User: The target is a bacterial lysozyme inhibitor LprI N-terminal domain-containing protein. Where does this nanobody sit on it?

Target: MFTPKRFALLALLGLPLATLQAAEPSFSCTKVEAGSIEALICQAPALAELDQKMSDIYQQASAKAANQHPPVLKAEQRGWIKGRNDCWKAADREQCVAESYRLRIAELQARYALLKGTGSVHFQCDGLPAKEVIVTYYPTEPGTLLAELADSVSLMYQQPAASGSKYQGRNESFWEHQGEATVVWGYGSPEMKCQAK

Starting binder: EVQLVESGGGLVQTGDSLRLSCAASGSTSNFLMMAWFRQAPGKQRELVARVYDSGRPSYADFAKVRFTISRDTAKQTVYLQMSSLRPEDTAVYYCAVREGIYLYWGQGTQVTVSS

Predicted starting complex, target first:
Amino acid sequence: MFTPKRFALLALLGLPLATLQAAEPSFSCTKVEAGSIEALICQAPALAELDQKMSDIYQQASAKAANQHPPVLKAEQRGWIKGRNDCWKAADREQCVAESYRLRIAELQARYALLKGTGSVHFQCDGLPAKEVIVTYYPTEPGTLLAELADSVSLMYQQPAASGSKYQGRNESFWEHQGEATVVWGYGSPEMKCQAK
Amino acid sequence: EVQLVESGGGLVQTGDSLRLSCAASGSTSNFLMMAWFRQAPGKQRELVARVYDSGRPSYADFAKVRFTISRDTAKQTVYLQMSSLRPEDTAVYYCAVREGIYLYWGQGTQVTVSS
């Protein structure tokens, strides 16, 4: 009665465990305070990846801002970080932080034109040739546009809408459907009716 | 980085014409708006004219008749054709472009119109 003669001795090659290079944020995780938003970013790989993307986008904006006067980007970024850290108040802190990153990335991409926009679209308002809103759409997430009226510029973010495309800025709104737009420019201002030309 | 280089300034006589040029670089795409501003000694910088990537221009009131702005999109270059120059047109002329929401400025070129 023959014993089975096939012992394949698989040599266990002493391969080092390939350490997955986890996404690390742009800041050191060794000195973060327990329970802080920074600690949450360090512990959540998806948030660390968003922070890395933010760092890359910020560097691109900084390169364009080198000829900017007054220089505002650094101070605005510090203010944004403080606003992000207010997510400790949120019911879902991870979602709050992720949304803060996504909105700021989109903001920087549009404000500094880090993505190709659609080119200028001219809207004539209220039938007046001199009353013109000039709009450029950017393929950010969420979608954005820059609108110019006279010497003012507004960055607006795409909003859910039942029809057409609706955008909201700080005190401005733009609701476009098939080359027609309803525009509010400033809090409490009357609607303008505008047509693409 | 966004960079602008103006040229074409100089000393001219009243009634002469002069053409300014400005080459711009550092955009991800075409600049949305290119413009000329001017600053006379002791005065604030003022818009002369602007032109959008659509080709549509806009002029300050003092410039509407005597000045023409144009752009070459392929070269990302903006021009200011100035005709019937007057001593009050004496100023440093600055090229500007809008990239995103911000304006970016050239170093300026001097235009001097003598009597």

Model: It spans helices, strands and loops. CDR2 meets the target's strand residues His122, Ile134 and Glu148, CDR3 reaches its helical Lys64 and Arg111, and CDR1 lies by its Lys116 and Thr136. Numbering is sequential along each chain, not an antibody scheme. Mutated residues are always the binder's, and the residues they touch are the target's. Every structure and binding effect here is computed, not measured.

User: In CDR1, Ser29 grazes Lys116, and Leu32 rests on Gly119 and Thr136. Is the binder improved by S29F and L32I?

Model: It appears so in the predictions, and this mutant becomes the running best, carrying both mutations forward. Phe29 lies against Leu115 and Lys116, while Ile32 keeps Thr136. The ring plausibly buries loop surface beyond serine's reach, though either mutation could contribute.

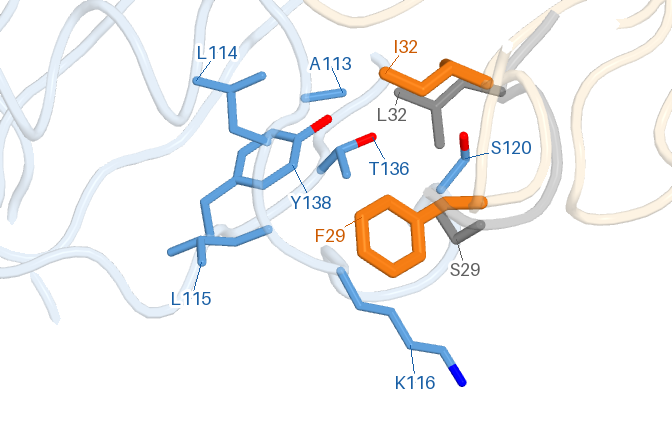
S29F and L32I near target Leu115, Lys116 and Thr136, with old side chains gray, new ones orange and target residues blue. These views use one predicted model apiece and draw its polar contacts as dashes; some don't hold up in repeat predictions, and the text doesn't count them.

User: Ile32 touches Thr136, Ser54 in CDR2 hydrogen-bonds to His122, and Gly100 in CDR3 skims Ala110, Arg111, Ala113, Tyr138 and Leu146. Are I32V, S54I and G100T deleterious to binding?

Model: Yes, severely so in the predictions. Val32 loosens its contact, Ile54 bonds to His122 through its own backbone, and Thr100 presses into glycine's surroundings, hydrogen-bonding to the target backbone. Binder Arg56 loses His122 and Lys197, so crowding at position 100 may shift the binder.

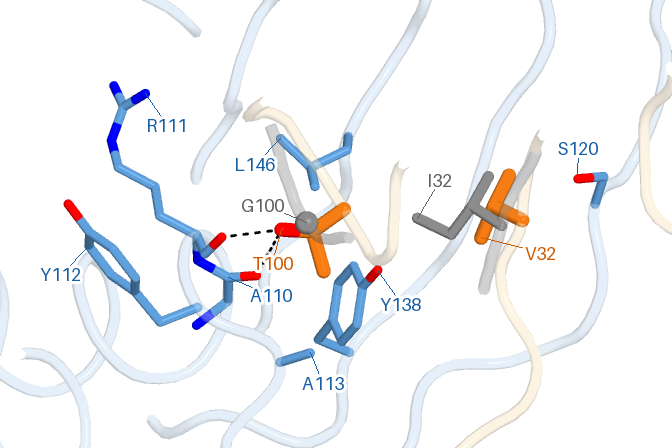
G100T and I32V with target Ala110, Arg111, Tyr138 and Leu146.

User: Arg56 in CDR2 contacts His122 and Lys197, while Arg98 in CDR3 touches Val153 and forms a salt bridge with Glu148. Do R56Q and R98Y do anything to binding at all?

Model: Yes, they greatly weaken predicted binding. Gln56 keeps His122 and hydrogen-bonds to Glu132, but Tyr98 hardly reaches Glu148 or Val153. Removing a positive charge beside that glutamate is a likely cost.

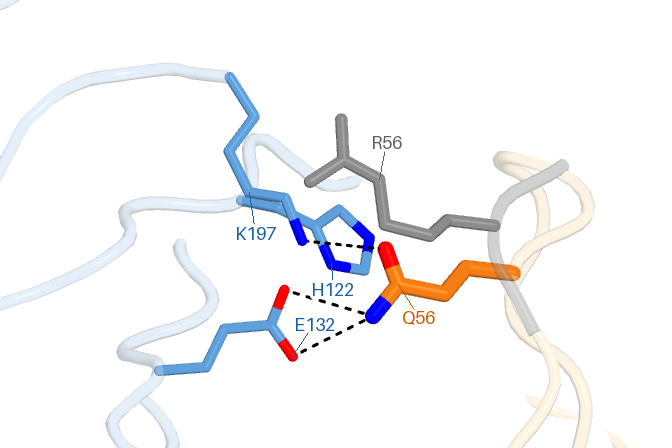
R56Q with target His122, Glu132 and Lys197.

User: Phe29 lies against Leu115 and Lys116, Ile32 against Thr136, and Arg56 against His122 and Lys197. Do F29W, I32V and R56S improve the binder?

Model: It appears not; predicted binding hardly changes, so the running best stays. Trp29 adds hydrogen bonds to the backbone of Ala113 and Leu115, while Val32 and Ser56 make only glancing contact. Gains may offset losses, or these contacts may matter little.

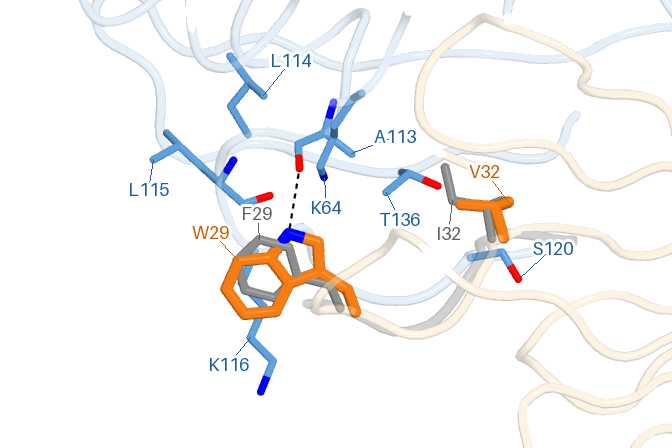
F29W and I32V with target Ala113, Leu115, Lys116 and Thr136.

User: Ser27 in CDR1 grazes Lys64, and Phe29 covers Leu115 and Lys116. Tyr102 in CDR3 touches Gln68 and Tyr112 and hydrogen-bonds to Arg111. Are S27Y, F29V and Y102R deleterious?

Model: Yes, modelled binding falls sharply. Tyr27 finds no lasting partner, Val29 only brushes the target, and Arg102 keeps just Gln68. Lost packing probably hurts, and arginine may be unwelcome near the target's positive Arg111.

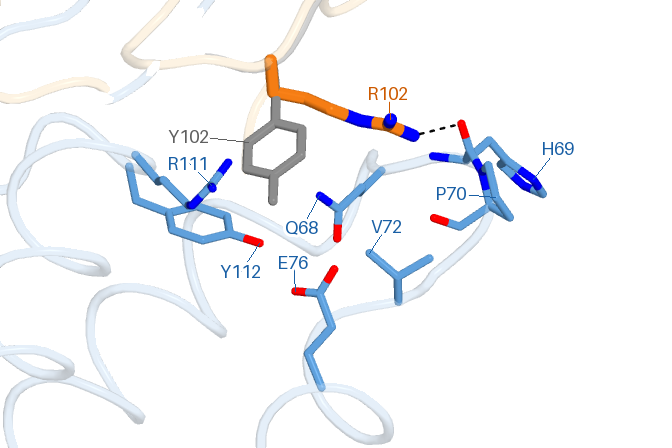
Y102R with target Gln68, Arg111 and Tyr112.

User: Asp53 in CDR2 rests on Gly119 and hydrogen-bonds to Ser120. Ile32 meets Thr136, and Ser54 bonds to His122. Do I32L, D53E and S54L affect binding at all?

Model: Yes, they are predicted to weaken it. Leu32 keeps Thr136 and the Leu54 backbone bonds to His122, but Glu53 has no stable contact. Glutamate preserves the charge yet may be too long for aspartate's hydrogen bonds.

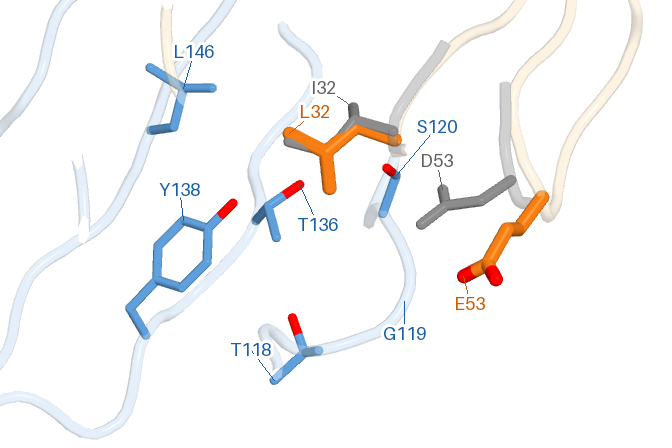
I32L and D53E with target Gly119, Ser120 and Thr136.

User: Tyr52 in CDR2 sits against His122 and Ile134 and hydrogen-bonds to Glu148. Ser27 grazes Lys64, and Asp53 holds Ser120. Is the binder improved by S27Y, Y52Q and D53L?

Model: It appears not; predicted binding is far worse. This mutant cannot be placed reliably, so its contacts are unknown. Losing both the ring and the aspartate may unseat CDR2.

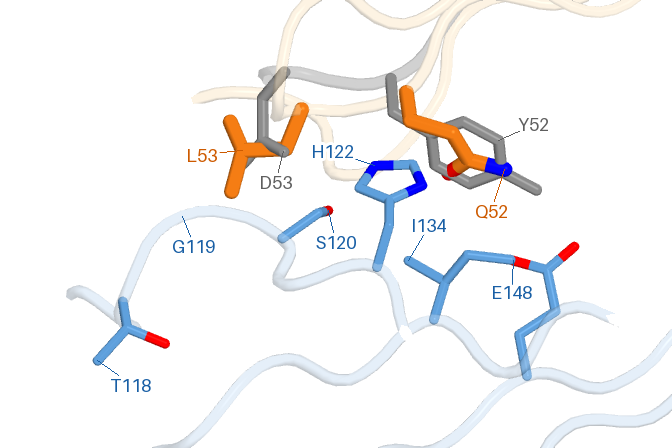
Y52Q and D53L laid onto the running best's pose, with target Ser120, His122, Ile134 and Glu148.

User: Asp53 bonds to Ser120, Arg56 contacts His122 and Lys197, and Tyr102 meets Gln68, Arg111 and Tyr112. Are D53Y, R56I and Y102V deleterious?

Model: Yes, the computed loss is large. Tyr53 merely brushes Ser120, Ile56 keeps only His122, and Val102 gives up Arg111. Each position loses hydrogen bonding, and the costs may add up.

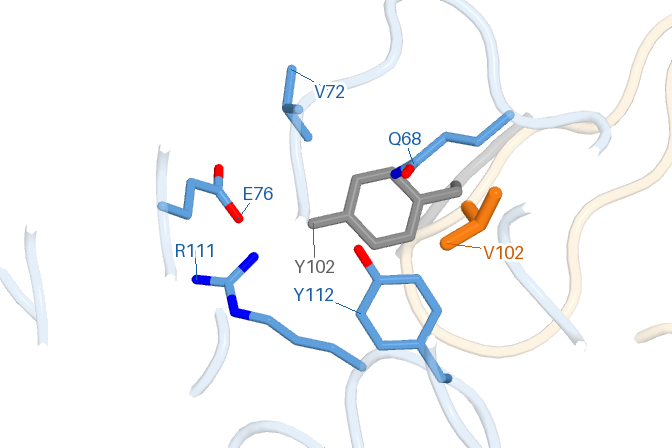
Y102V with target Gln68, Arg111 and Tyr112.

User: Tyr52 engages His122, Ile134 and Glu148, and Glu99 in CDR3 forms a salt bridge with Lys64. Do Y52W and E99K do anything to binding?

Model: Yes, they weaken it in the predictions. Trp52 keeps much of tyrosine's contact, but binder Arg50 loses its bridge to Glu148. Lys99 gains Ala113 while sitting close to Lys64. Repulsion between the lysines, the bulkier ring, or both may be responsible.

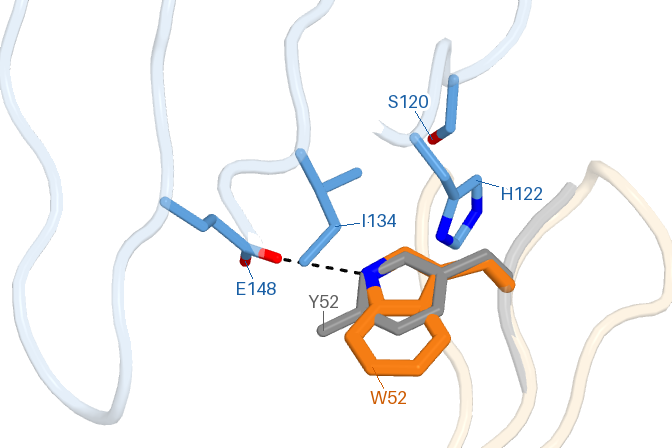
Y52W with target His122, Ile134 and Glu148.

User: Phe29 covers Leu115 and Lys116, Tyr52 bonds to Glu148, and Arg56 bonds to the Lys197 backbone. Do F29L, Y52F and R56K improve the binder?

Model: It appears not; expected binding worsens greatly. Leu29 still covers the loop, but Phe52 loses Glu148 and Lys56 loses Lys197. Phenylalanine retains His122 and Ile134, so tyrosine's hydroxyl may matter, although this mutant does not isolate it.

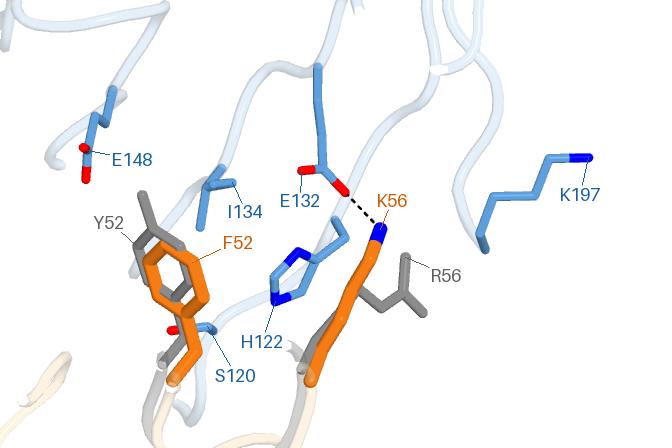
Y52F and R56K with target His122, Ile134, Glu148 and Lys197.

User: Arg50 in CDR2 forms salt bridges with Glu148 and Asp151, and Tyr102 meets Gln68, Arg111 and Tyr112. Are R50K and Y102L deleterious?

Model: No, they are predicted to be neutral, and neither is kept. Lys50 retains the Glu148 bridge, while Leu102 settles against Lys64, Ala65, Gln68 and Tyr112. That packing may compensate for losing Arg111.

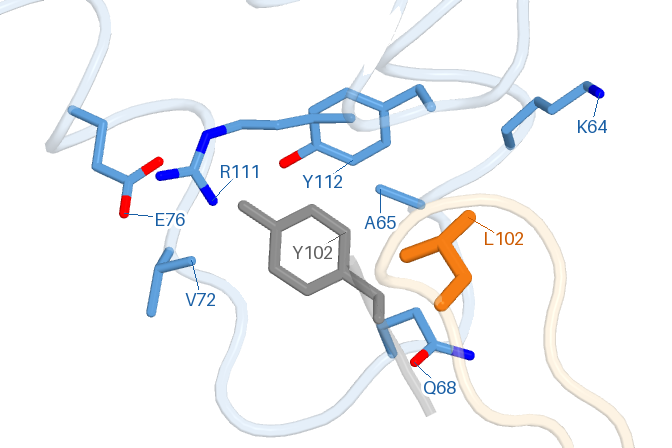
Y102L with target Lys64, Ala65, Gln68 and Tyr112.

User: In CDR3, Ile101 touches Arg111 and Val153, with a backbone-to-backbone hydrogen bond to Arg111, and Tyr104 bonds to the Lys64 backbone. Do I101L and Y104R change binding at all?

Model: Not really; predicted binding is about the same, and the running best stands. Leu101 and Arg104 reproduce those contacts. Bonds involving backbone atoms probably leave some freedom in side chain choice.

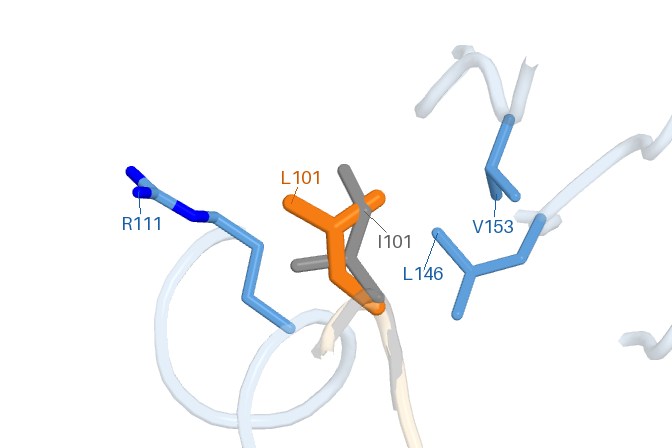
I101L with target Arg111, Leu146 and Val153.

User: Ser27 skims Lys64, while Tyr52 and Arg98 both engage Glu148. Is the binder improved by S27Y, Y52R and R98E?

Model: It appears not; modelled binding drops steeply. Tyr27 gains Gln60, Lys64 and Leu114, and Arg52 pairs with Glu148. However, Glu98 puts a negative charge beside that same glutamate, and binder Arg50 loses its salt bridges. Disrupting this charged cluster may outweigh the gains.

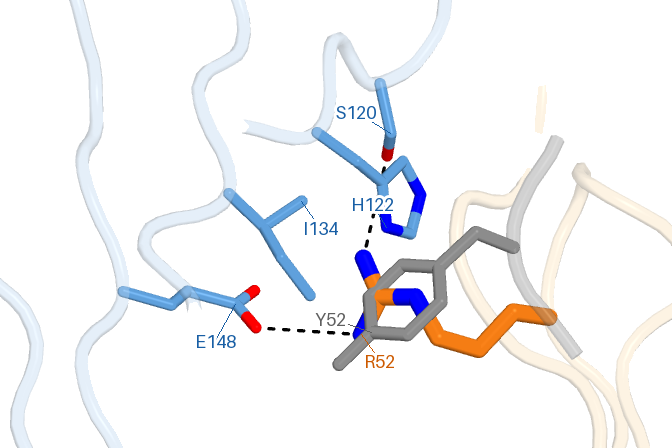
Y52R with target Ser120, Ile134 and Glu148.

User: Asp53 holds Gly119 and Ser120, and Tyr102 contacts Gln68, Arg111 and Tyr112. Are D53G and Y102L deleterious?

Model: Yes, they are predicted to be. Leu102 sits as it does alongside R50K, but Gly53 scarcely reaches Ser120, and binder Tyr52 loses Glu148. Since the earlier Y102L mutant is neutral, losing the aspartate is the likelier cause.

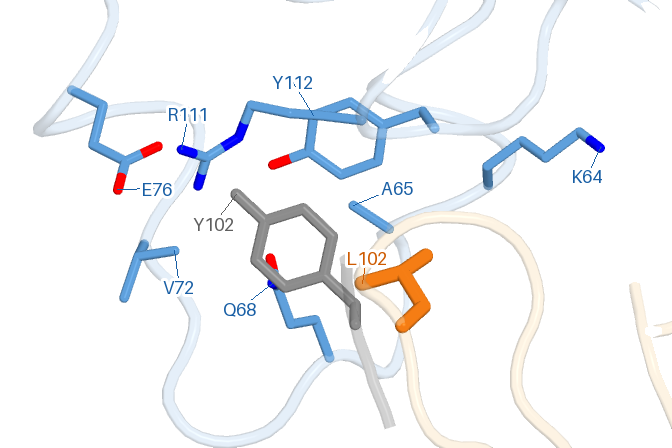
Y102L with target Lys64, Gln68, Arg111 and Tyr112.

User: Tyr52 meets His122, Ile134 and Glu148, and Arg56 meets His122 and Lys197. Do Y52S and R56N do anything to binding?

Model: Yes, computed binding is much weaker. Ser52 and Asn56 contact only His122, and binder Ser54 loses its bond there. Serine is probably too small to span the strand surface as tyrosine does.

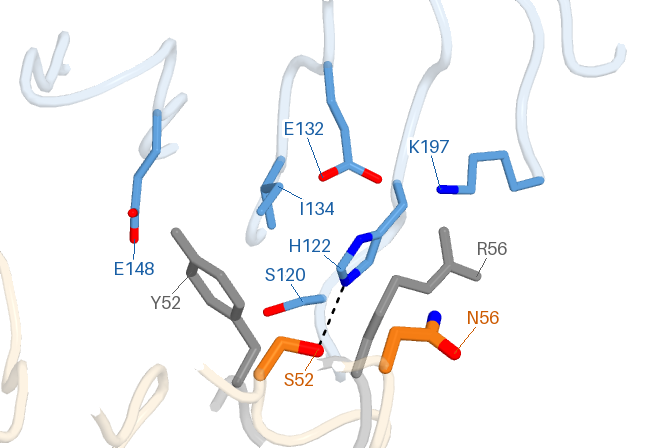
Y52S and R56N with target His122, Ile134, Glu148 and Lys197.

User: Arg56 touches His122 and Lys197, Glu99 pairs with Lys64, and Gly100 skims the surface around Ala110 and Tyr138. Do R56H, E99Q and G100I improve the binder?

Model: It appears not; predicted binding is far worse. No trustworthy arrangement emerges, so contacts cannot explain it. Isoleucine may simply not fit where glycine sits.

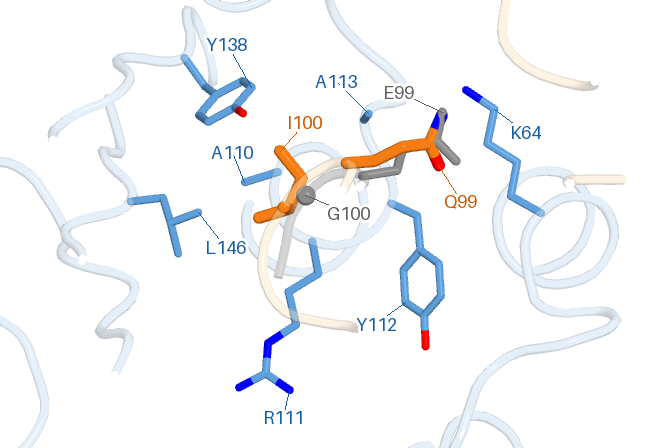
G100I and E99Q with target Lys64, Ala110, Tyr138 and Leu146.

User: Tyr52 bonds to Glu148, Gly100 lies near Tyr138 and Leu146, and Tyr102 bonds to Arg111. Are Y52Q, G100E and Y102S deleterious?

Model: Yes, strongly so in the predictions. The mutant's placement is too uncertain to assign contacts. Removing aromatic rings while forcing a charge into a tight space could account for the loss.

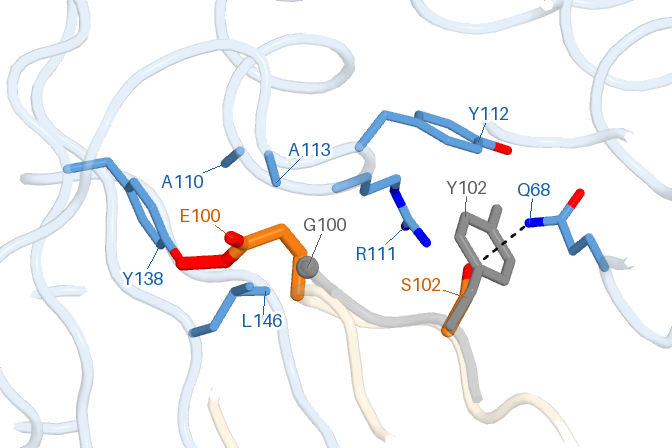
G100E and Y102S with target Gln68, Arg111, Tyr138 and Leu146.

User: Ser58 in CDR2 has no regular partner, Glu99 pairs with Lys64, and Ile101 touches Arg111 and Val153. Do S58Y, E99L and I101A affect binding at all?

Model: Yes, they strengthen predicted binding, and this mutant becomes the running best. Tyr58 lies against His122 and Glu132, hydrogen-bonding to both. Leu99 rests on Lys64 and Ala113, and Ala101 keeps the Arg111 backbone bond while touching Leu146. The added contacts may outweigh the salt bridges lost at binder positions 50 and 99, but no single mutation can take the credit.

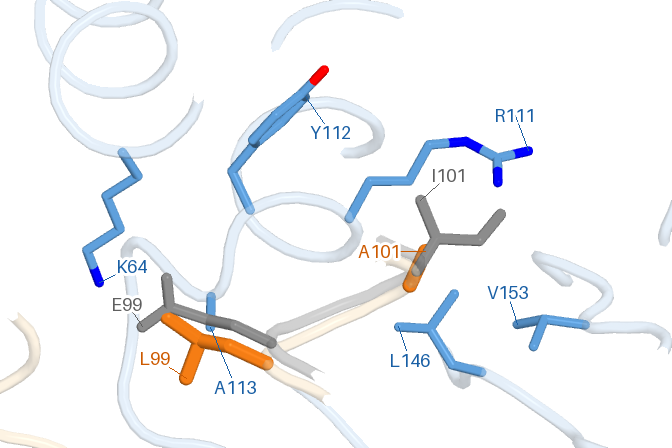
I101A and E99L with target Lys64, Arg111, Ala113 and Leu146.

User: Which design is best overall?

Model: The one carrying S29F, L32I, S58Y, E99L and I101A, which is predicted to bind far better than the start.

Its sequence: EVQLVESGGGLVQTGDSLRLSCAASGSTFNFIMMAWFRQAPGKQRELVARVYDSGRPYYADFAKVRFTISRDTAKQTVYLQMSSLRPEDTAVYYCAVRLGAYLYWGQGTQVTVSS

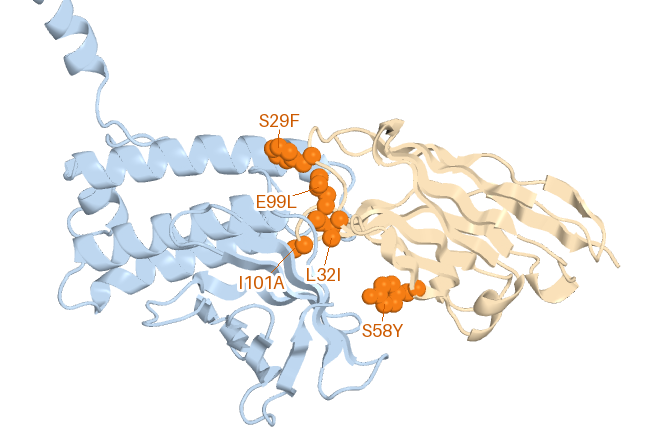
The whole final complex, with the target pale blue, the binder pale orange and side chains that differ from the start as orange spheres.

User: What does this target want from a binder?

Model: Because the mutations come in groups, preferences at single positions are inferences. In CDR2, the predictions favor Tyr52 across target His122, Ile134 and Glu148, a short Asp53 bonding to target Ser120, and Tyr58 reaching target His122 and Glu132. In CDR1, they favor an aromatic at 29 against target Leu115 and Lys116, with an aliphatic residue at 32 by target Thr136.

In CDR3, they favor positive Arg98 beside target Glu148, tiny Gly100, and a backbone bond from 101 to target Arg111. Leucine suits 99, and tyrosine or leucine can fill 102. Binder positions 50, 101 and 104 tolerate some change.

The predictions argue against replacing binder Tyr52 or Asp53, even conservatively, against adding bulk at 100, and against placing like charges beside the target's Glu148 or Lys64.